A minibinder against a bacterial MmcQ/YjbR family protein

A tryptophan on a helix rich in acidic residues marked the site on this target, a bacterial DNA-binding protein of the MmcQ/YjbR family. The structures and effects described here were predicted by a model, and although plausible, none was verified by experiment.

Target sequence: MTFDEVRQIVLAWRGVEEGTSYGTPALKVRRKILARLREDGDTLVVKGVGPDERAWLIESEPDVYYVTDHYVGWPIVLVRLSAASPDAVTNLLRREWEAIVPAKWREAGDAS

Starting sequence of the 81-residue binder: SILEEFVAKTLSFMSPELIDKLKVAIRNGDKKKALALFDEADKKAKTDREKRLVTMASRGYLFYRSGRIPASPLRAFMRRQ

Backbone model:
């Protein structure tokens, strides 16, 4: 998938806006970052992924998921969008959105 | 189920008896029994690779059962095995 596809999916969610972080595009809700695009234009920085879950994802799909020394101490996984499944990326971002927003926003999103 | 398939394939080096017990526990939604059987599998793993595969199976079970991950990473891992 591409960042344009990520943008199309995630901007439909309540309160999501596009901005920048460290000079590259970022998707935000309630002034908090859901994800940002790295300078390579393909790698998504995804939050809300602890070290055990990150290690599991990397083992499951090492061509898709990775981490660098800069991020290893943070609950972050790096995702190569060109190799990633849209369903997996959407799931990760939806989890972080749900962690940020009021519960009443999630109920409206669960009505479908 | 995808979870039974994932566990059976990931732990294919284990005895058929242990794998069958895991499949039954997963089918029945018996988390306590499944975790005890994963602990048994860990004790029986002989190599670092086998121990990593037991950890992969047990954590994949927990992450999927709790809804943290969808089916696609399970399928991707199975295809690599």
């Amino acid at each position: 998938m591409t960042f344009d596809e990520v943008r199309q999916i995630v901007l439909a969610w309540r309160g999501v806006e596009e901005g920048t972080s460290y000079g590259t595009p970022a998707l935000k809700v309630r002034r908090k970052i859901l994800a940002r695009l790295r300078e390579d234009g393909d790698t998504l920085v995804v939050k809300g992924v602890g070290p055990d879950e990150r290690a599991w994802l990397i083992e499951s799909e090492p061509d898709v998921y990775y981490v660098t020394d800069h991020y290893v101490g943070w609950p972050i996984v790096l995702v190569r969008l060109s190799a990633a499944s849209p369903d997996a990326v959407t799931n990760l971002l939806r989890r972080e959105w749900e962690a940020i927003v009021p519960a009443k926003w999630r109920e409206a999103g669960d009505a479908s | 189920s995808i979870l039974e398939e994932f566990v059976a394939k990931t732990l294919s080096f284990m005895s058929p008896e242990l794998i069958d017990k895991l499949k039954v526990a997963i089918r029945n939604g018996d988390k306590k029994k499944a975790l005890a059987l994963f602990d048994e599998a860990d004790k029986k793993a002989k190599t670092d690779r086998e121990k990593r595969l037991v950890t992969m199976a047990s954590r994949g079970y927990l992450f999927y059962r709790s809804g943290r991950i969808p089916a696609s990473p399970l399928r991707a891992f199975m295809r690599r095995q």

The tryptophan, target W56, was surrounded by binder F6, M56, F63, I69, P73 and L74. Binder R59 and R68 formed salt bridges with target D52 and E53, respectively, while binder A76, F77 and R80 lay along the target stretch from E59 to P62. All changes were made in the binder, and each variant was compared with the best design so far, called the reference.

With F63->L, predicted binding was greatly reduced. The leucine, in the binder's fourth helix, still touched target E53 and W56 as the phenylalanine had. Farther away, binder F77 lost contact with target E59, and binder R80 with target P62. The smaller side chain may have altered how this particular design sat on the site.

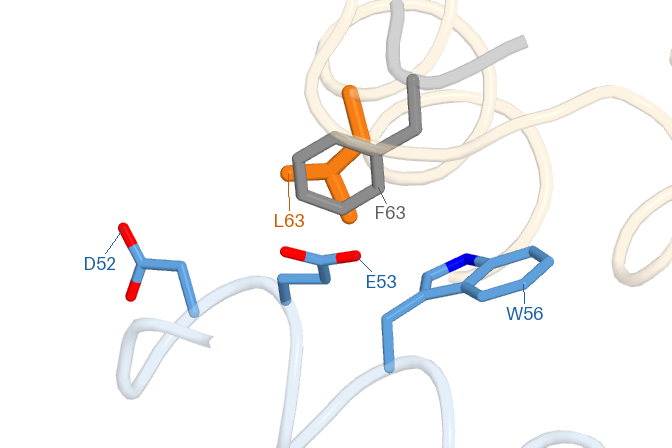
F63->L beside target D52, E53 and W56, with the old side chain gray, the new one orange and target residues blue. These views use one predicted model apiece and draw its polar contacts as dashes; some don't hold up in repeat predictions, and the text doesn't count them.

G60->D/L74->E/R80->H was expected to be a much weaker binder. Its pose shifted, and none of the new residues held a steady contact. Binder G60 had grazed target W56, L74 had rested against it, and R80 had hydrogen-bonded to the backbone of target E59 and S60. Adding carboxylates while removing an arginine probably suited this acidic surface poorly.

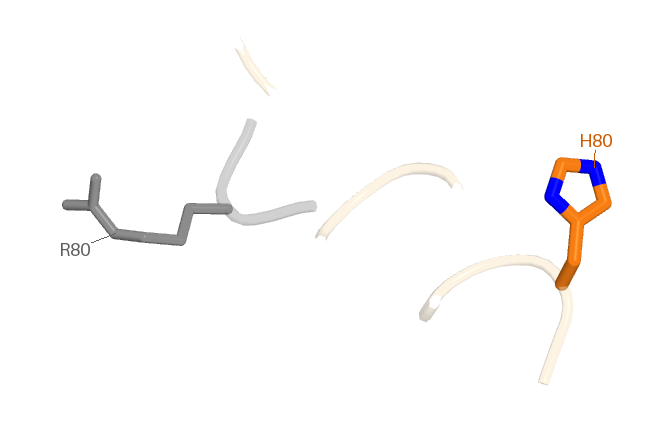
R80->H, with the old binder superposed on the new pose and no target residue near enough to draw.

F77->E made the modelled interaction far weaker. The phenylalanine, in the binder's fifth helix, had covered target E59 and S60, and without it no reliable pose emerged. Glutamate presumably gave up that broad nonpolar contact while bringing negative charge close to target E59 and E61.

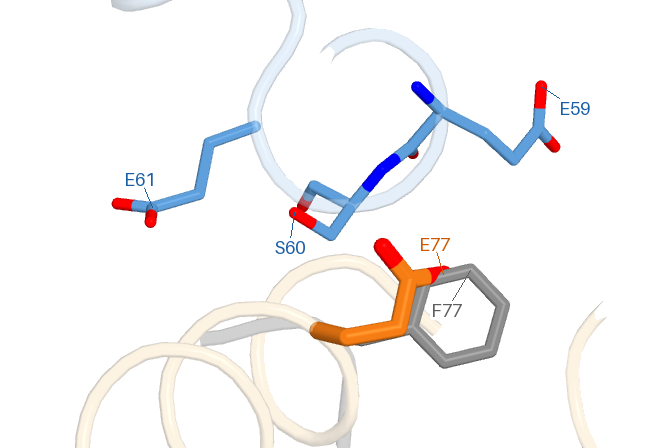
F77->E, overlaid on the reference pose, near target E59, S60 and E61.

For R59->L/F63->L, predicted affinity was much lower. The binder could not be placed with confidence once it lacked both the salt bridge to target D52 and the aromatic ring against target E53 and W56. Since F63->L had already hurt alone, this said little about position 59.

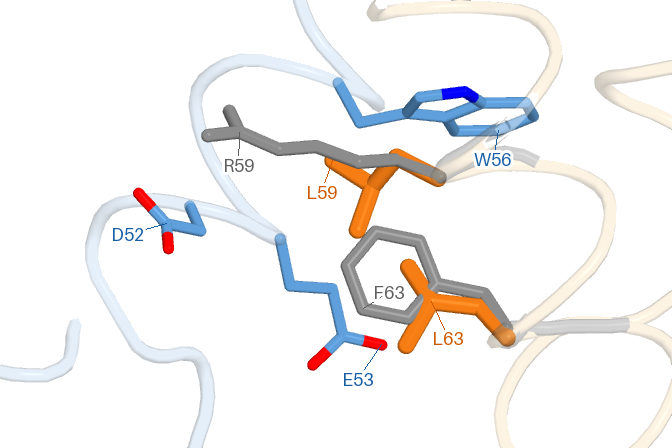
R59->L/F63->L, overlaid on the reference pose, near target D52, E53 and W56.

R59->L/L62->E/P70->V improved predicted binding and became the reference. Binder L59 gave up the salt bridge and only brushed target W56, and position 62 made no steady contact before or after. In the binder's loop, V70 kept the proline's contacts with target A88 and N91 and added D87, while R68 gained a backbone hydrogen bond to target N91. Releasing the proline's constraint may have let the loop settle, though no change was tested alone.

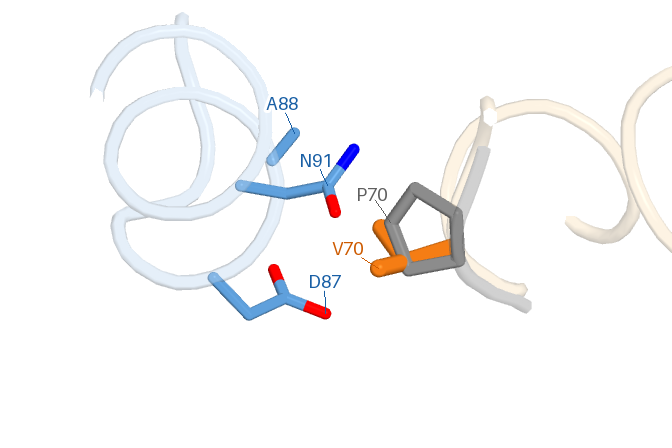
P70->V beside target D87, A88 and N91.

R68->N/S72->Q/P73->Y was expected to hurt badly, and the placement of the binder became uncertain. Binder R68 had linked target E53 to N91 and R95, a span probably too long for asparagine. Binder S72 had hydrogen-bonded to target S85, and P73 had nestled against target W56 and L57, where tyrosine may have been too bulky.

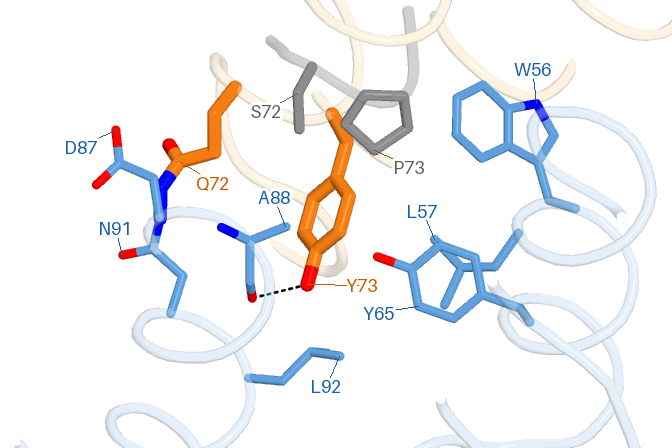
S72->Q and P73->Y among target W56, L57, Y65, A88 and N91.

The modelled interaction was far weaker with M56->P/L59->E, which gave no dependable pose. Binder M56 had lain across target W56, E59 and S60 and made a backbone hydrogen bond with the tryptophan. Proline could have distorted the binder's helix, and glutamate at 59 would have faced the like charge of target D52.

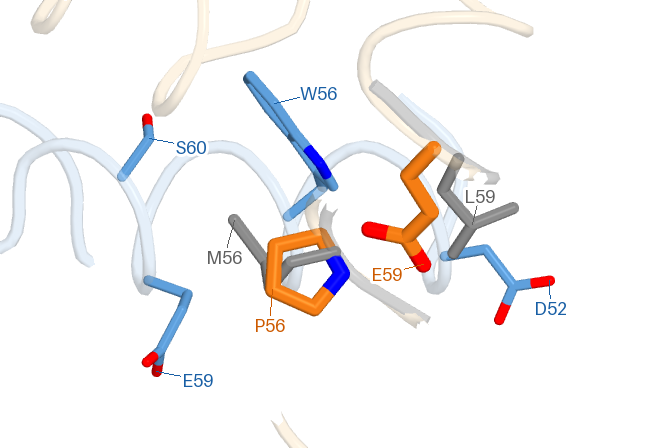
M56->P/L59->E, overlaid on the reference pose, near target D52, W56, E59 and S60.

M56->L/L59->I/R80->K sharply lowered predicted affinity. Although each change was conservative, no convincing complex formed. Branched side chains may have fitted around target W56 less well than the originals, and lysine lacks the guanidinium group with which binder R80 could reach the backbone of both target E59 and S60.

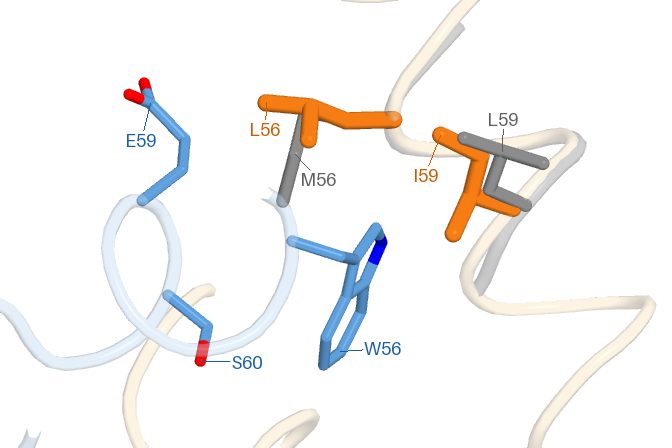
M56->L and L59->I, overlaid on the reference pose, near target W56, E59 and S60.

M56->D/S72->M/L74->Q was expected to be a far weaker binder, and its position on the target was unresolved. Binder M56 and L74, both nonpolar partners of target W56, became polar, and methionine could not replace the serine hydroxyl's bond to target S85. Aspartate close to target E59 probably added repulsion.

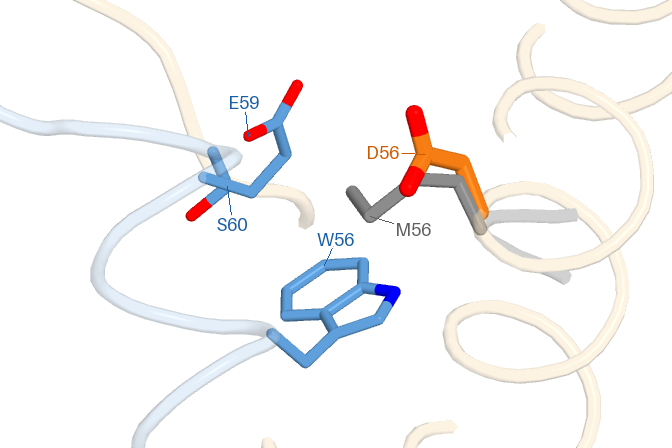
M56->D, overlaid on the reference pose, near target W56, E59 and S60.

Predicted binding fell steeply with R68->N/I69->F/L74->R, leaving no trustworthy pose. The salt bridge from binder R68 to target E53 was again removed. Binder I69 and L74 had both touched target W56, and a rigid ring and a charged group may have disrupted that snug enclosure.

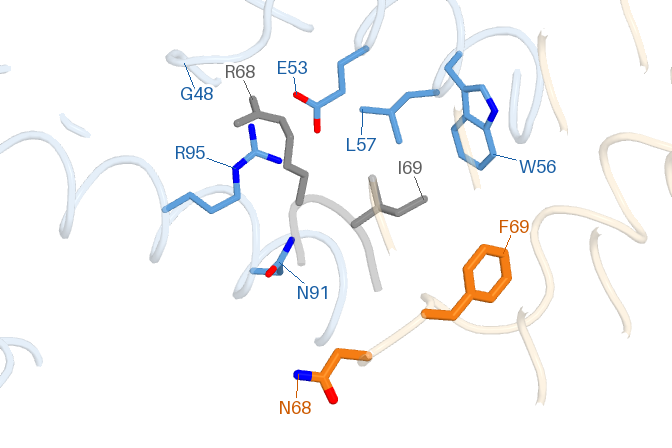
R68->N and I69->F, overlaid on the reference pose, near target E53, W56, N91 and R95.

F63->L/P73->N raised predicted affinity and was carried forward. Binder L63 still met target E53 and W56, and N73 kept the contact with W56 but not with L57. Binder L59 now reached target D52 and G67 gained a backbone hydrogen bond to target N91, although R80 lost its bond to the backbone of target E59. F63->L had hurt in the starting design, so its effect seemed to depend on its surroundings, perhaps including the removal of prolines 70 and 73.

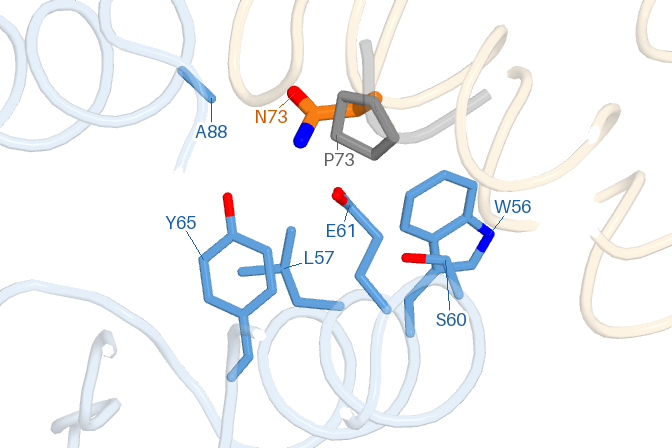
P73->N among target W56, L57, S60, E61, Y65 and A88.

G60->L/F77->Y was expected to hurt severely, and the model found no settled arrangement. Binder G60 had lain just within reach of target W56, possibly leaving no room for a side chain. Binder F77 had rested on target S60, where an added hydroxyl may also have been awkward.

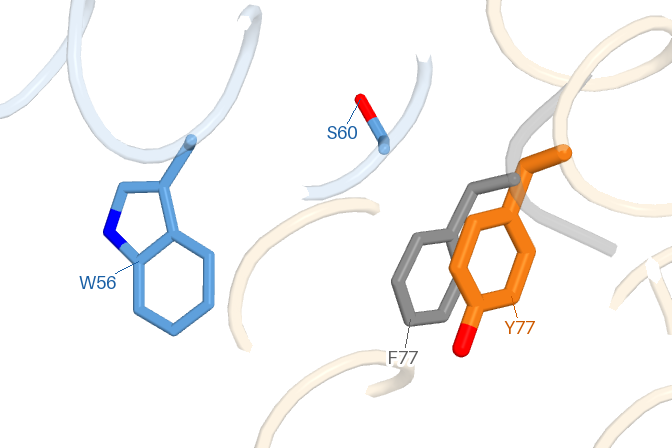
F77->Y beside target W56 and S60.

With M56->R/V70->H, the modelled interaction became much weaker and the pose doubtful. Arginine might have paired with target E59, but it displaced the methionine that also covered target W56. Histidine may have been too large for the valine's place against target D87, A88 and N91.

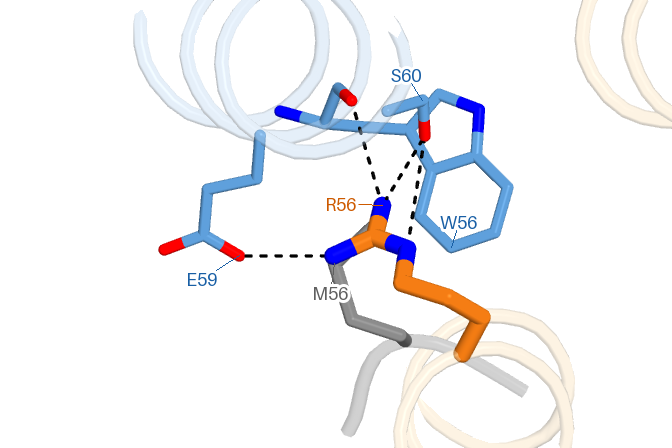
M56->R beside target W56, E59 and S60.

Predicted affinity was far lower for M56->L/G67->L/V70->E, which could not be docked reliably. Besides losing the methionine at target W56, it replaced the loop glycine whose backbone bonded to target N91, perhaps restricting the loop's shape. Glutamate at 70 would also have approached acidic target D87.

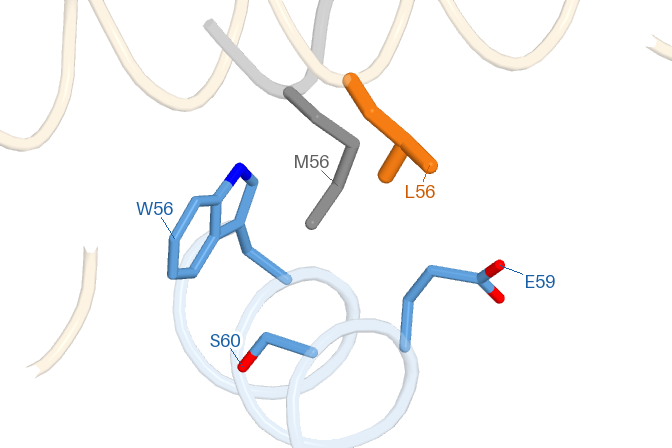
M56->L beside target W56, E59 and S60.

S72->H was expected to be a stronger binder and took over as the reference. The serine had hydrogen-bonded to target S85, whereas the histidine leaned on S85 and reached target E61, touching it and forming a hydrogen bond. Binder F77 gained contacts with target W56 and E59, and R80 regained its bond to the backbone of target E59. A polar ring spanning the two target loops apparently seated the fifth helix better.

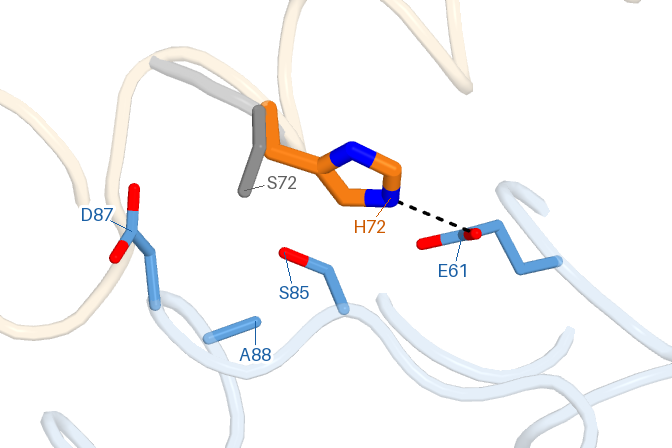
S72->H among target E61, S85, D87 and A88.

L59->F left predicted binding essentially unchanged, so leucine was retained. The ring kept the contacts with target D52 and W56 and added E53. This position evidently had room for more bulk, but the extra contact brought no clear benefit.

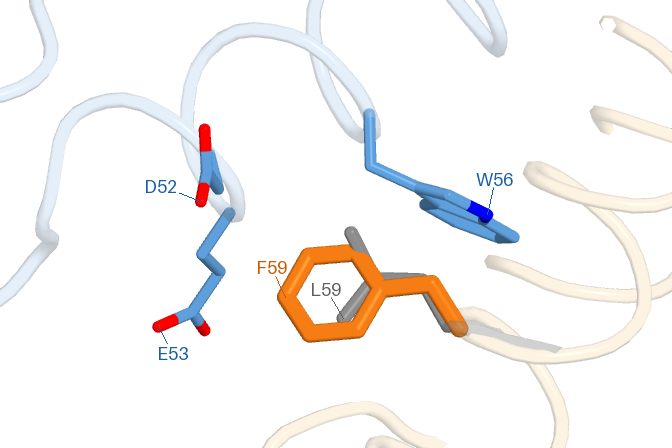
L59->F beside target D52, E53 and W56.

L59->G/G60->H greatly reduced predicted binding, and no well-defined complex remained. Glycine removed the side chain that touched target D52 and W56 and may have loosened the binder's helix. Histidine at 60 probably crowded the tryptophan, in keeping with the other variants that enlarged this glycine.

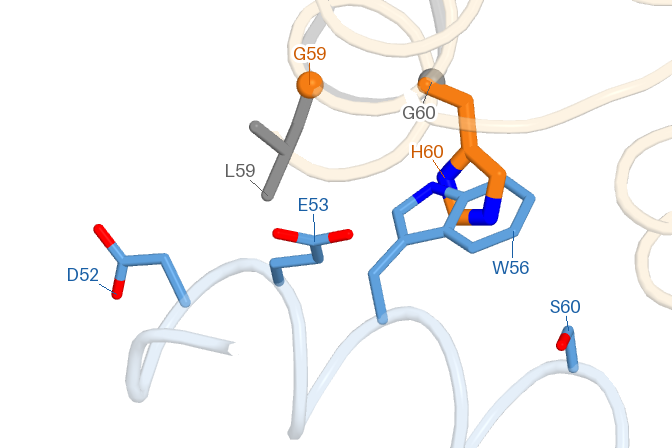
L59->G/G60->H, overlaid on the reference pose, near target D52, E53, W56 and S60.

The modelled interaction was much weaker for F6->Y/L74->M/A76->I. Binder Y6, in the first helix, added a hydrogen bond to target W56, and R80 gained one to the backbone of target S60. However, M74 only skimmed the tryptophan, and binder L59 lost touch with it. Binder I76 met target E61 as alanine had, but H72 lost its hold on that glutamate, possibly displaced by the larger neighbour.

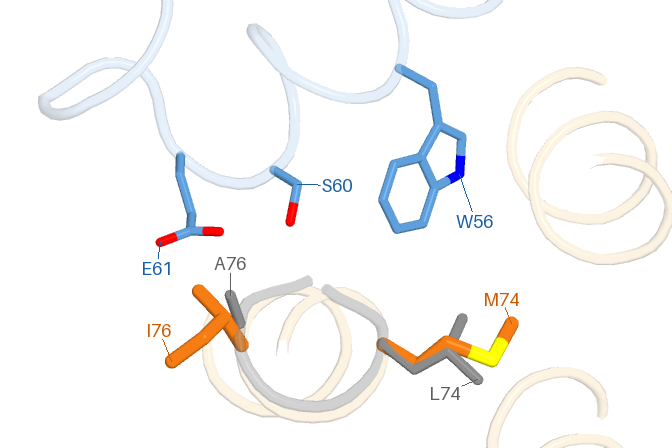
L74->M and A76->I near target W56, S60 and E61.

The best design was therefore the one reached with S72->H, carrying R59->L/L62->E/F63->L/P70->V/S72->H/P73->N in all. Its interface was modelled with confidence, and it was expected to be a far stronger binder than the start.

Final sequence: SILEEFVAKTLSFMSPELIDKLKVAIRNGDKKKALALFDEADKKAKTDREKRLVTMASLGYELYRSGRIVAHNLRAFMRRQ

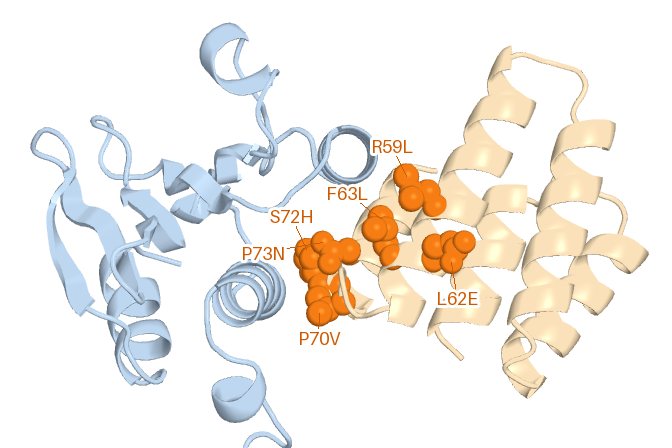
The final complex, with the target pale blue, the binder pale orange and side chains that differ from the start as orange spheres.

The predictions favored a close, largely nonpolar enclosure of target W56, built from binder F6, M56, L59, L63, I69, L74 and F77 and completed by N73. Leucine and phenylalanine served equally at 59, while leucine at 63 was favorable only in the company of other changes. Every variant that replaced binder M56, G60 or L74 fared much worse, though always with other changes present.

Around that core, the predictions favored polar groups able to reach the target's acids and backbone: binder R68 for target E53, H72 for target E61, R52 for the side chain of target E59 and R80 for its backbone. Along target A88 and N91, they favored a loop with glycine at 67 and a compact valine at 70. The things to avoid were new acids facing the target, most clearly in place of binder F77, any side chain at binder position 60, and added bulk or charge in the close-fitting positions around the tryptophan.